Edits to a minibinder against a Nif11 domain-containing protein

The target was a Nif11 domain-containing protein from Bacillota.

Target sequence, possibly a single domain: MDITKIVTDIINKAKADPELLSNLAKDPEKTIEGLTGIDIPDGQLDSVVAGVKTQIAKVGISSAMDKIGDLFKK

Starting binder sequence: SEEMRQVRGLIREDRSLMRQGRMIMRKLTMIMRRLPGSQKARTLRRLFHEARRIVRKEQAIRRVLRRRLRELLAAQ

The predicted pose of the binder on its target:
């Protein structure tokens, strides 16, 4: 029903499950399609996948900034 | 519609991440010009390629979201 809520639920599951997080990073479309216990309405799969990819990219951006900062730590 | 609002929100977030990724790439280019051949240069090059990959993936995501938005507009 709510794309944002569904995305949040998937990300929260991945935080608790490193294997799921790894699979989401490798092939998010297949991984999301294989999830049980999360009801994705017909026609919203592409948007949910896009939202999950965006949240993963957000983590990737933050991690890169931290690693740059670590290189120049005083 | 509610779905259109949510898709437009995702497009905005995607655009912001592309901007941030490109900014990281520019900053790393400037730093690498100052540190050629150092041990840090390998890490900086890896981080550059990671940021570029993120930007490229966000470009693909934008195409998917824009396609979905067009579909929703056509259904009105």
């Amino acid at each position: 029903m709510d794309i944002t809520k569904i995305v949040t639920d998937i990300i929260n599951k991945a935080k608790a499950d490193p294997e799921l997080l790894s699979n989401l990073a490798k092939d998010p479309e297949k991984t999301i399609e294989g999830l049980t216990g999360i009801d994705i309405p017909d026609g919203q799969l592409d948007s949910v996948v896009a939202g999950v990819k965006t949240q993963i990219a957000k983590v990737g951006i933050s991690s890169a900034m931290d690693k740059i900062g670590d290189l120049f730590k005083k | 519609s509610e779905e259109m609002r949510q898709v437009r929100g995702l497009i905005r977030e995607d655009r912001s991440l592309m901007r941030q990724g490109r900014m990281i790439m520019r900053k790393l280019t400037m730093i690498m010009r100052r540190l050629p051949g150092s041990q840090k240069a390998r890490t900086l090059r890896r981080l550059f390629h990671e940021a570029r990959r993120i930007v490229r993936k966000e470009q693909a995501i934008r195409r998917v979201l824009r396609r979905r938005l067009r579909e929703l507009l056509a259904a009105q």

All structures and binding outcomes described here were computed, and none has been checked by experiment.

Variant 1. Relative to the starting binder, L47I made the predicted interaction with the target stronger. In the binder's second helix, Leu47 had rested against target Ala64, Lys67 and Ile68, and isoleucine met the same residues. Its branching may have suited this largely nonpolar patch better, although the contacts alone did not explain the gain. This variant became the template, the best design so far and the basis for further edits.

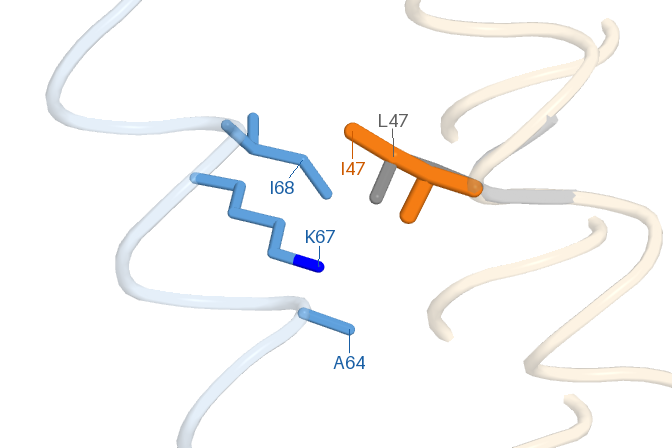
L47I beside target Ala64, Lys67 and Ile68, with the old side chain in gray, the new one in orange and target residues in blue. Throughout, dashed lines are the polar contacts of just the one model drawn; a bond that most other predictions lack is treated as absent in the text.

Variant 2. For the R68N variant, the predicted affinity declined sharply. Arg68, late in the binder's second helix, had formed a hydrogen bond to the backbone of Gly43 in a target loop. The shorter asparagine bonded to target Ser47 instead. An unfavorable approach between binder Glu2 and target Asp2 also disappeared, but did not compensate. Arginine's reach or positive charge probably mattered here, and the template kept it.

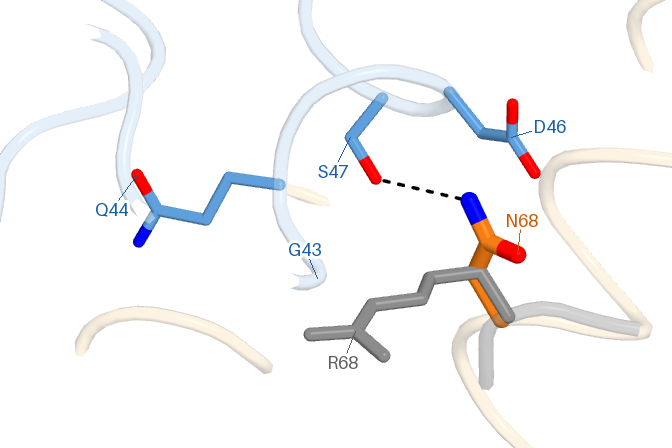
R68N with target Gly43, Gln44, Asp46 and Ser47.

Variant 3. When E58Y was engineered into the template, the target was predicted to find it a much looser partner. Glu58, in the binder's second helix, had lain against target Ala57. With tyrosine there, the binder could not be placed reliably on the target, so no new contacts could be read. The rigid aromatic ring may have been too bulky for this site. The edit was dropped.

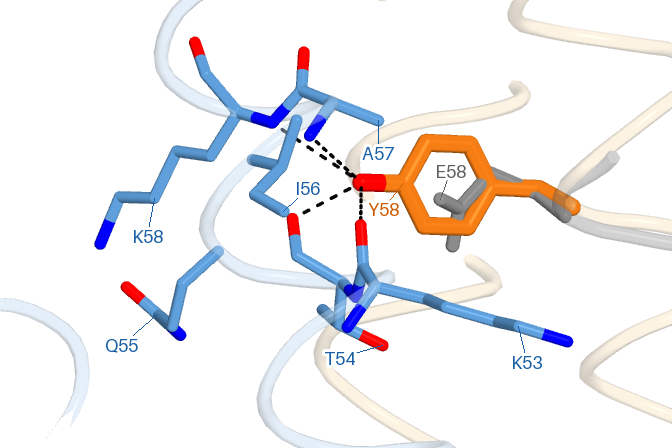
E58Y with the target stretch from Lys53 to Lys58, including Ala57.

Variant 4. With D14K, K40W and L65V introduced, the computed affinity for the target fell steeply. In the binder's first helix, Asp14 had only grazed target Thr54, while in the second, Lys40 had leaned on target Leu71 and Leu65 on target Ala50. The variant reversed a charge, added a large ring and shortened a nonpolar side chain all at once. It yielded no dependable bound structure, and no single edit could be blamed. The template was unchanged.

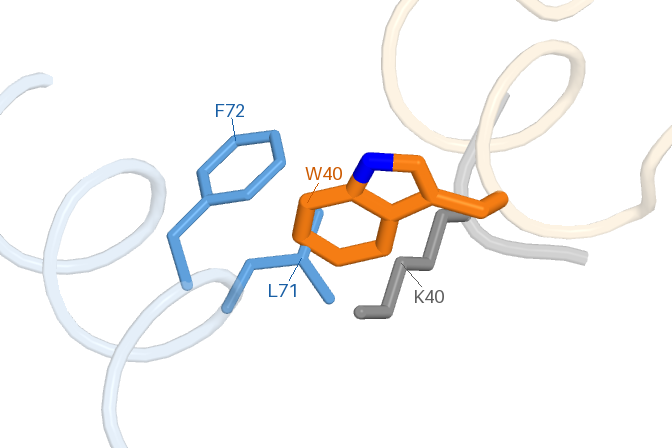
K40W near target Leu71 and Phe72, with the variant overlaid on the earlier design's pose.

Variant 5. The variant carrying L10P, I47Y and L65A was predicted to bind far less strongly. Binder Leu10 had covered target Gly51, Ile47 had met target Ala64, Lys67 and Ile68, and Leu65 had touched target Ala50. After the edits, the binding arrangement was uncertain. Proline was a plausible culprit, since it cannot donate a backbone hydrogen bond and may have disrupted the first helix, but this variant did not separate the three effects. None of the edits was kept.

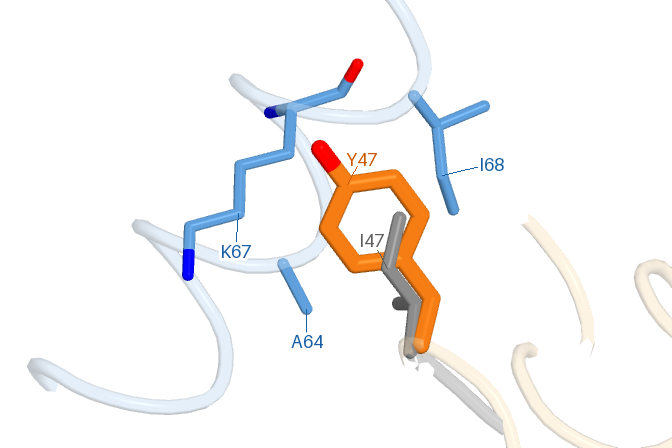
I47Y near target Ala64, Lys67 and Ile68, with the variant overlaid on the earlier design's pose.

Variant 6. Relative to the template, E3L made the modelled interaction weaker. Glu3, near the start of the binder's first helix, had sat against target Ile3, and leucine did likewise. Further along, binder Leu17 gained a contact with target Ala57, and binder Gln20 with target Met65, so the contacts did not account for the decline. A polar side chain may have been better suited to this end of the helix. Glu3 was retained.

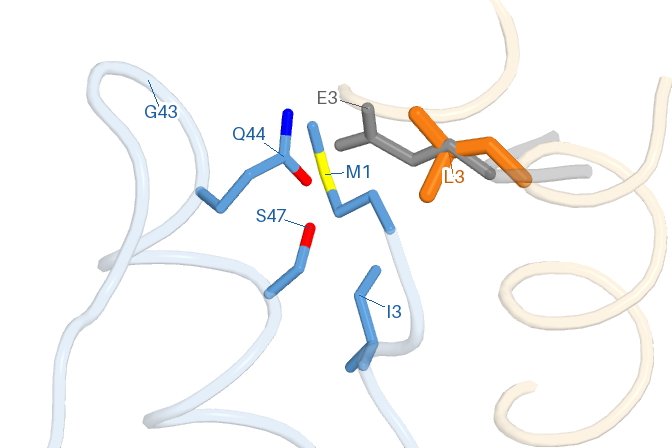
E3L with target Met1, Ile3, Gly43, Gln44 and Ser47.

Variant 7. For the E58L variant, the predicted affinity improved. Leucine lay against target Ala57 as glutamate had, while binder Leu17 lost its contact with target Thr54. The methyl group of alanine offers nothing to a charge, so a nonpolar neighbor was probably the better match. Taken with E58Y, the result suggested that the site favored a hydrophobic side chain of moderate size. E58L joined L47I in the template.

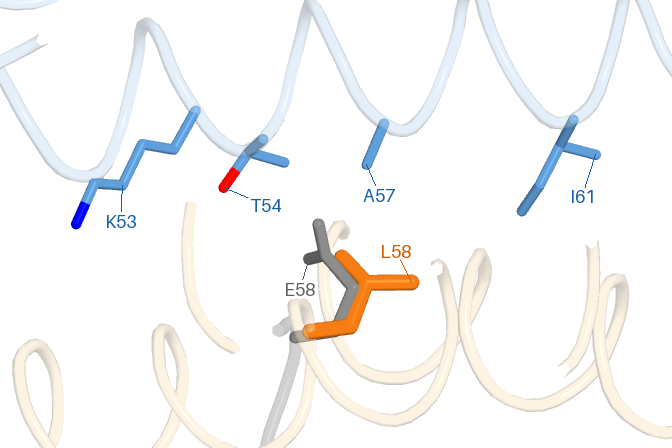
E58L with target Lys53, Thr54, Ala57 and Ile61.

Variant 8. Engineering E3N, Q6R and L44E into the template gave the target a far looser predicted partner. Binder Glu3 had touched target Ile3, and binder Gln6 had hydrogen-bonded to target Asp2 and the backbone of Ile3. In the binder's second helix, Leu44 had nestled against target Leu71 and Phe72. No trustworthy complex emerged for the variant. Disturbing the glutamine's bonds or placing a charge against a hydrophobic patch could each have contributed. All three edits were discarded.

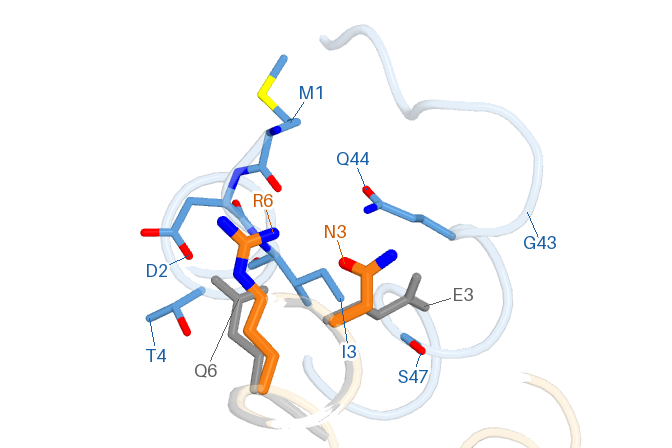
Q6R and E3N near target Met1 to Thr4, Gly43, Gln44 and Ser47, with the variant overlaid on the earlier design's pose.

Variant 9. With L35H, E50D and I61L introduced, the computed affinity fell. Leu35, in the binder's loop, had contacted target Phe72, whereas histidine found no lasting partner. In the second helix, shortening Glu50 to aspartate reduced a salt bridge with target Lys67 to a marginal contact, while binder Leu61 preserved the packing against target Ala50 and Lys53. Elsewhere, binder Leu10 and Ile31 gained contacts, but Glu3 and Gln6 lost some of their hold on the target's N-terminus. The broken salt bridge was one of several possible causes, and the template stayed as it was.

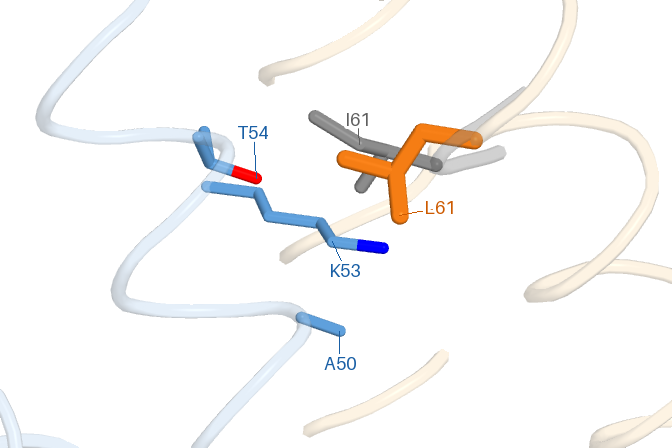
I61L with target Ala50, Lys53 and Thr54.

Variant 10. The variant combining E2L, L28A and L44A was predicted to bind more strongly. Binder Glu2 had held its negative charge close to target Asp2, and leucine replaced that pairing with simple packing. Nearby, binder Glu3 gained a hydrogen bond to target Gln44, and binder Gln6 one to target Thr4. Leu28 in the binder's first helix had contacted target Ile68, and Leu44 in the second had contacted target Leu71 and Phe72; the alanines only skimmed this patch. Binder Ile47 also lost touch with target Ala64. Relief of charge repulsion was a plausible explanation, but no edit was tested alone. All three entered the template.

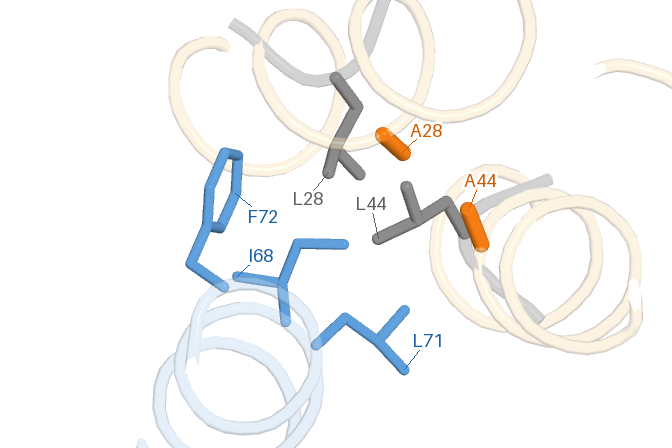
L44A and L28A with target Ile68, Leu71 and Phe72.

Variant 11. Relative to the new template, T43E made the predicted interaction neither clearly stronger nor weaker. At this position in the binder's second helix, threonine and glutamate both lay against target Leu71, probably through their carbon atoms, leaving the polar groups to solvent. Binder Arg68 gained packing against target Gly43, while binder Gln6 lost its packing against target Asp2. The edit was not carried forward.

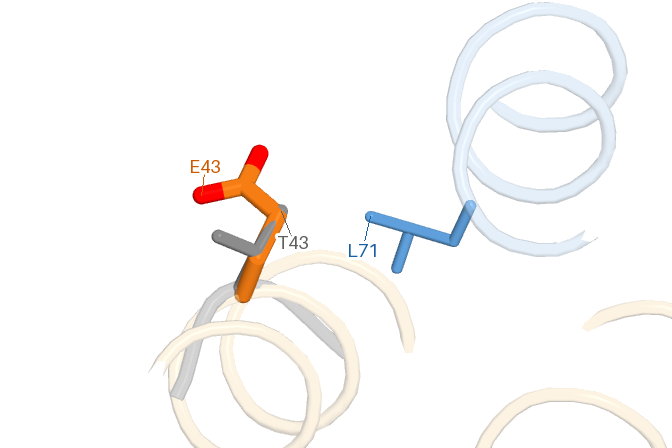
T43E beside target Leu71.

Variant 12. For the K40Y variant, the computed affinity held about steady. Binder Lys40 had rested on target Leu71 and hydrogen-bonded to its backbone, whereas tyrosine only brushed target Leu71 and Lys74. The lost bond apparently counted for little, perhaps because it lay near the target's C-terminus, where water could readily replace it. The template kept Lys40.

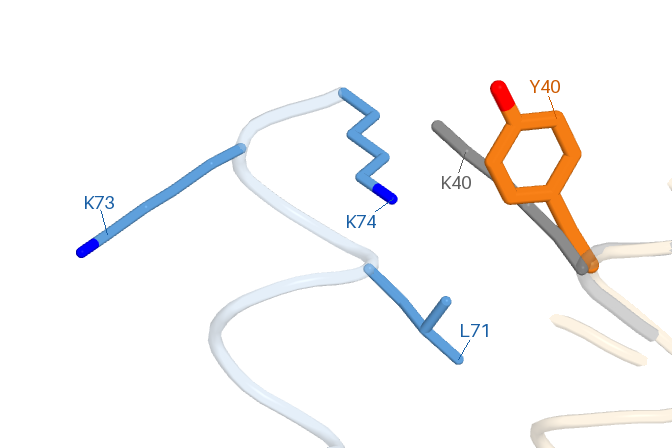
K40Y with target Leu71, Lys73 and Lys74.

Variant 13. When D14V, R34A and T43E were engineered into the template, the target was predicted to find it an essentially unchanged partner. In the binder's first helix, Val14 reached target Thr54, where aspartate had made no consistent contact, and position 34 had no stable partner as either arginine or alanine. Binder Glu43 again met target Leu71. Binder Lys40 and Ile47 added contacts with target Lys74 and Leu71, respectively, while binder Gln6 lost packing against target Asp2. These shifts were presumably small or offsetting, and the edits were set aside.

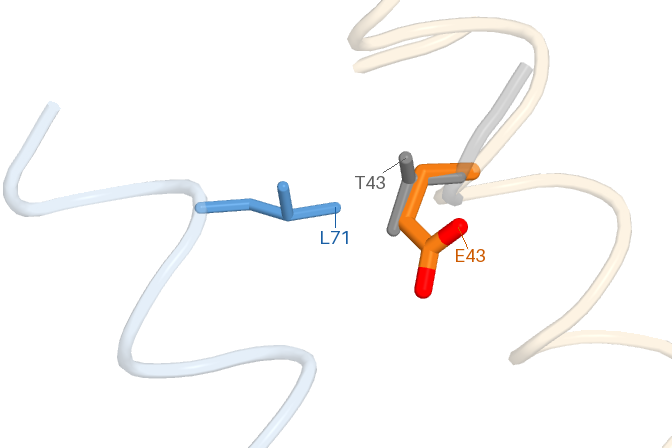
The T43E edit of this variant beside target Leu71.

Variant 14. With M23F introduced, the modelled affinity stayed roughly level. Met23, in the binder's first helix, had scarcely reached target Met65, and the phenylalanine ring made fuller contact. However, binder Gln6 and Lys27 lost packing against target Asp2 and Ile68, respectively, and binder Arg67 lost a salt bridge to target Asp46. The local gain may have been cancelled by these losses. Met23 remained in the template.

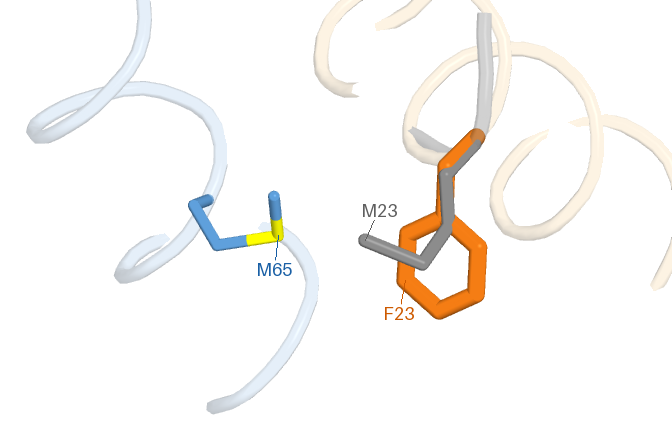
M23F beside target Met65.

Variant 15. The L2M variant was expected to bind about as strongly as the template. Methionine lay against target Asp2 as leucine had, although the hydrogen bond from binder Gln6 to target Thr4 was lost. Both side chains are uncharged, so the result fitted the idea that avoiding a negative charge mattered more here than exact shape. Leu2 was kept.

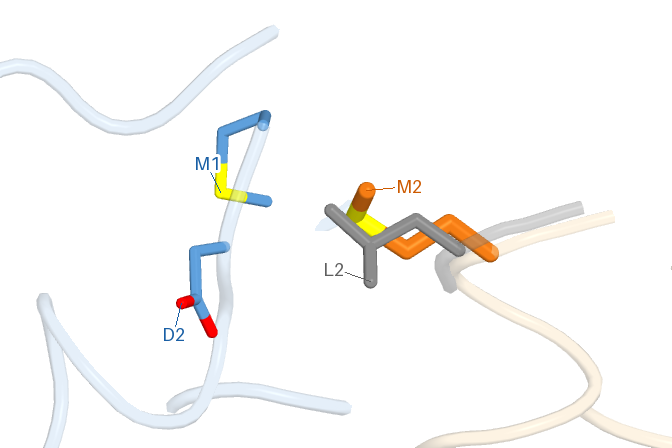
L2M with target Met1 and Asp2.

Variant 16. Relative to the template, E13T, M23L and I47W together left the predicted interaction about as strong. Glu13, in the binder's first helix, had touched target Thr54, hydrogen-bonded to Gln55 and formed a salt bridge with Lys58; threonine kept only the Thr54 contact. Binder Leu23, like methionine, just grazed target Met65. Binder Trp47 stayed on target Lys67 but exchanged Ile68 for Ala64, and binder Gln6 lost packing against target Asp2. Either the polar bonds of Glu13 contributed little or another edit made up for them. The template was unchanged.

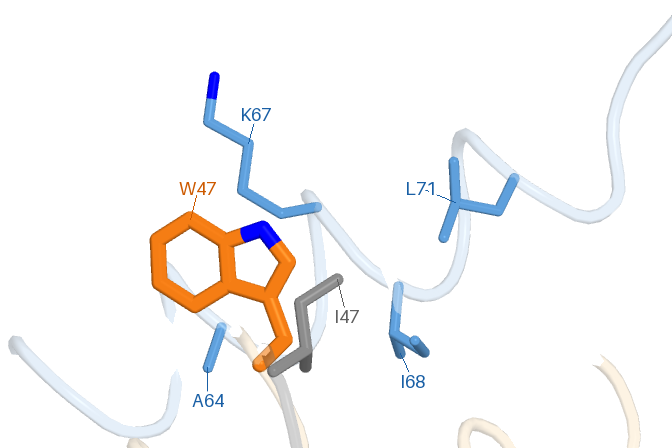
I47W with target Ala64, Lys67, Ile68 and Leu71.

Variant 17. For the I47Y variant, the predicted affinity showed little change. Binder Ile47 had contacted target Lys67 and Ile68, and tyrosine, like tryptophan, settled against Ala64 and Lys67. The site therefore seemed to have room for an aromatic ring. This pointed toward L10P or L65A as the source of the decline in variant 5, although the template had changed since then. Ile47 was retained.

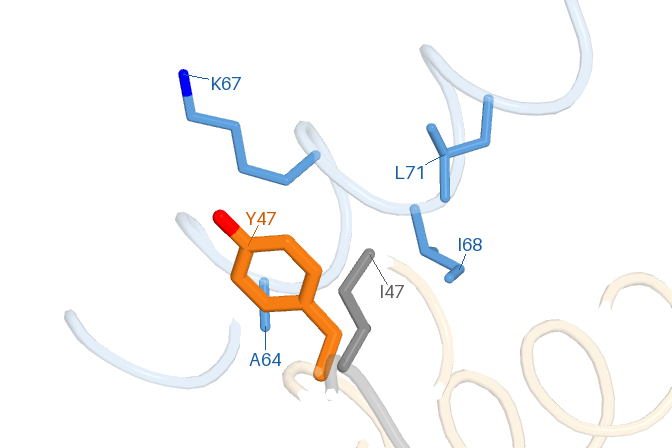
I47Y with target Ala64, Lys67, Ile68 and Leu71.

Variant 18. With I54L engineered into it, the binder was predicted to remain much the same partner for the target. In the middle of the second helix, both isomers fitted against target Ala57, Gly60 and Ile61, suggesting that this surface accepted either branching pattern. Binder Asp14 gained packing and a hydrogen bond with target Thr54, without evident benefit. The edit was not adopted.

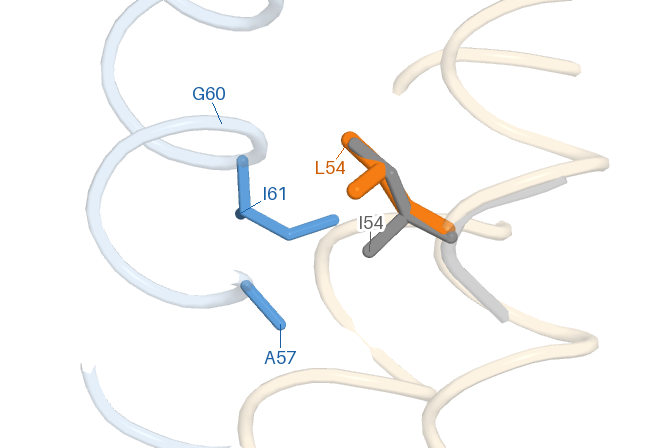
I54L with target Ala57, Gly60 and Ile61.

The best design overall was variant 10, which carried E2L, L28A, L44A, L47I and E58L. Its interface was modelled with confidence, and its predicted binding was far better than that of the starting binder.

Final binder sequence: SLEMRQVRGLIREDRSLMRQGRMIMRKATMIMRRLPGSQKARTARRIFHEARRIVRKLQAIRRVLRRRLRELLAAQ

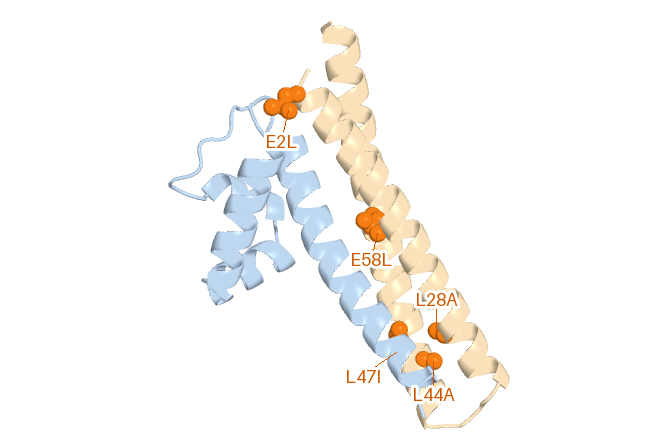
The whole final complex, with the target in pale blue, the binder in pale orange and the side chains that differ from the start as orange spheres.

The predictions favored a binder whose two helices presented a largely nonpolar face to the target from Ala50 to Phe72. The clearest single gains came from binder Ile47, beside target Lys67 and Ile68, and binder Leu58, against target Ala57. Binder Leu10, Leu17, Ile24, Ile31, Ile54, Ile61 and Leu65 supplied much of the remaining packing, although most were never varied alone. Position 47 also accepted aromatic rings and position 54 accepted leucine, while alanine sufficed at 28 and 44 in the company of E2L. Positions 23, 40 and 43 tolerated the single edits tried.

Around this face, the predictions favored arginine at binder position 68, reaching the backbone of target Gly43, and glutamate at position 3, near target Gln44 and Ser47. With less certainty, because the evidence came largely from combined edits, they favored an uncharged residue at 2, glutamine at 6 to bond with the target's N-terminus, and glutamate at 50 to pair with target Lys67. They argued against tyrosine at 58, asparagine at 68 and leucine at 3 and, more tentatively, against proline within the first helix or a negative charge facing target Asp2 or pressed between target Leu71 and Phe72.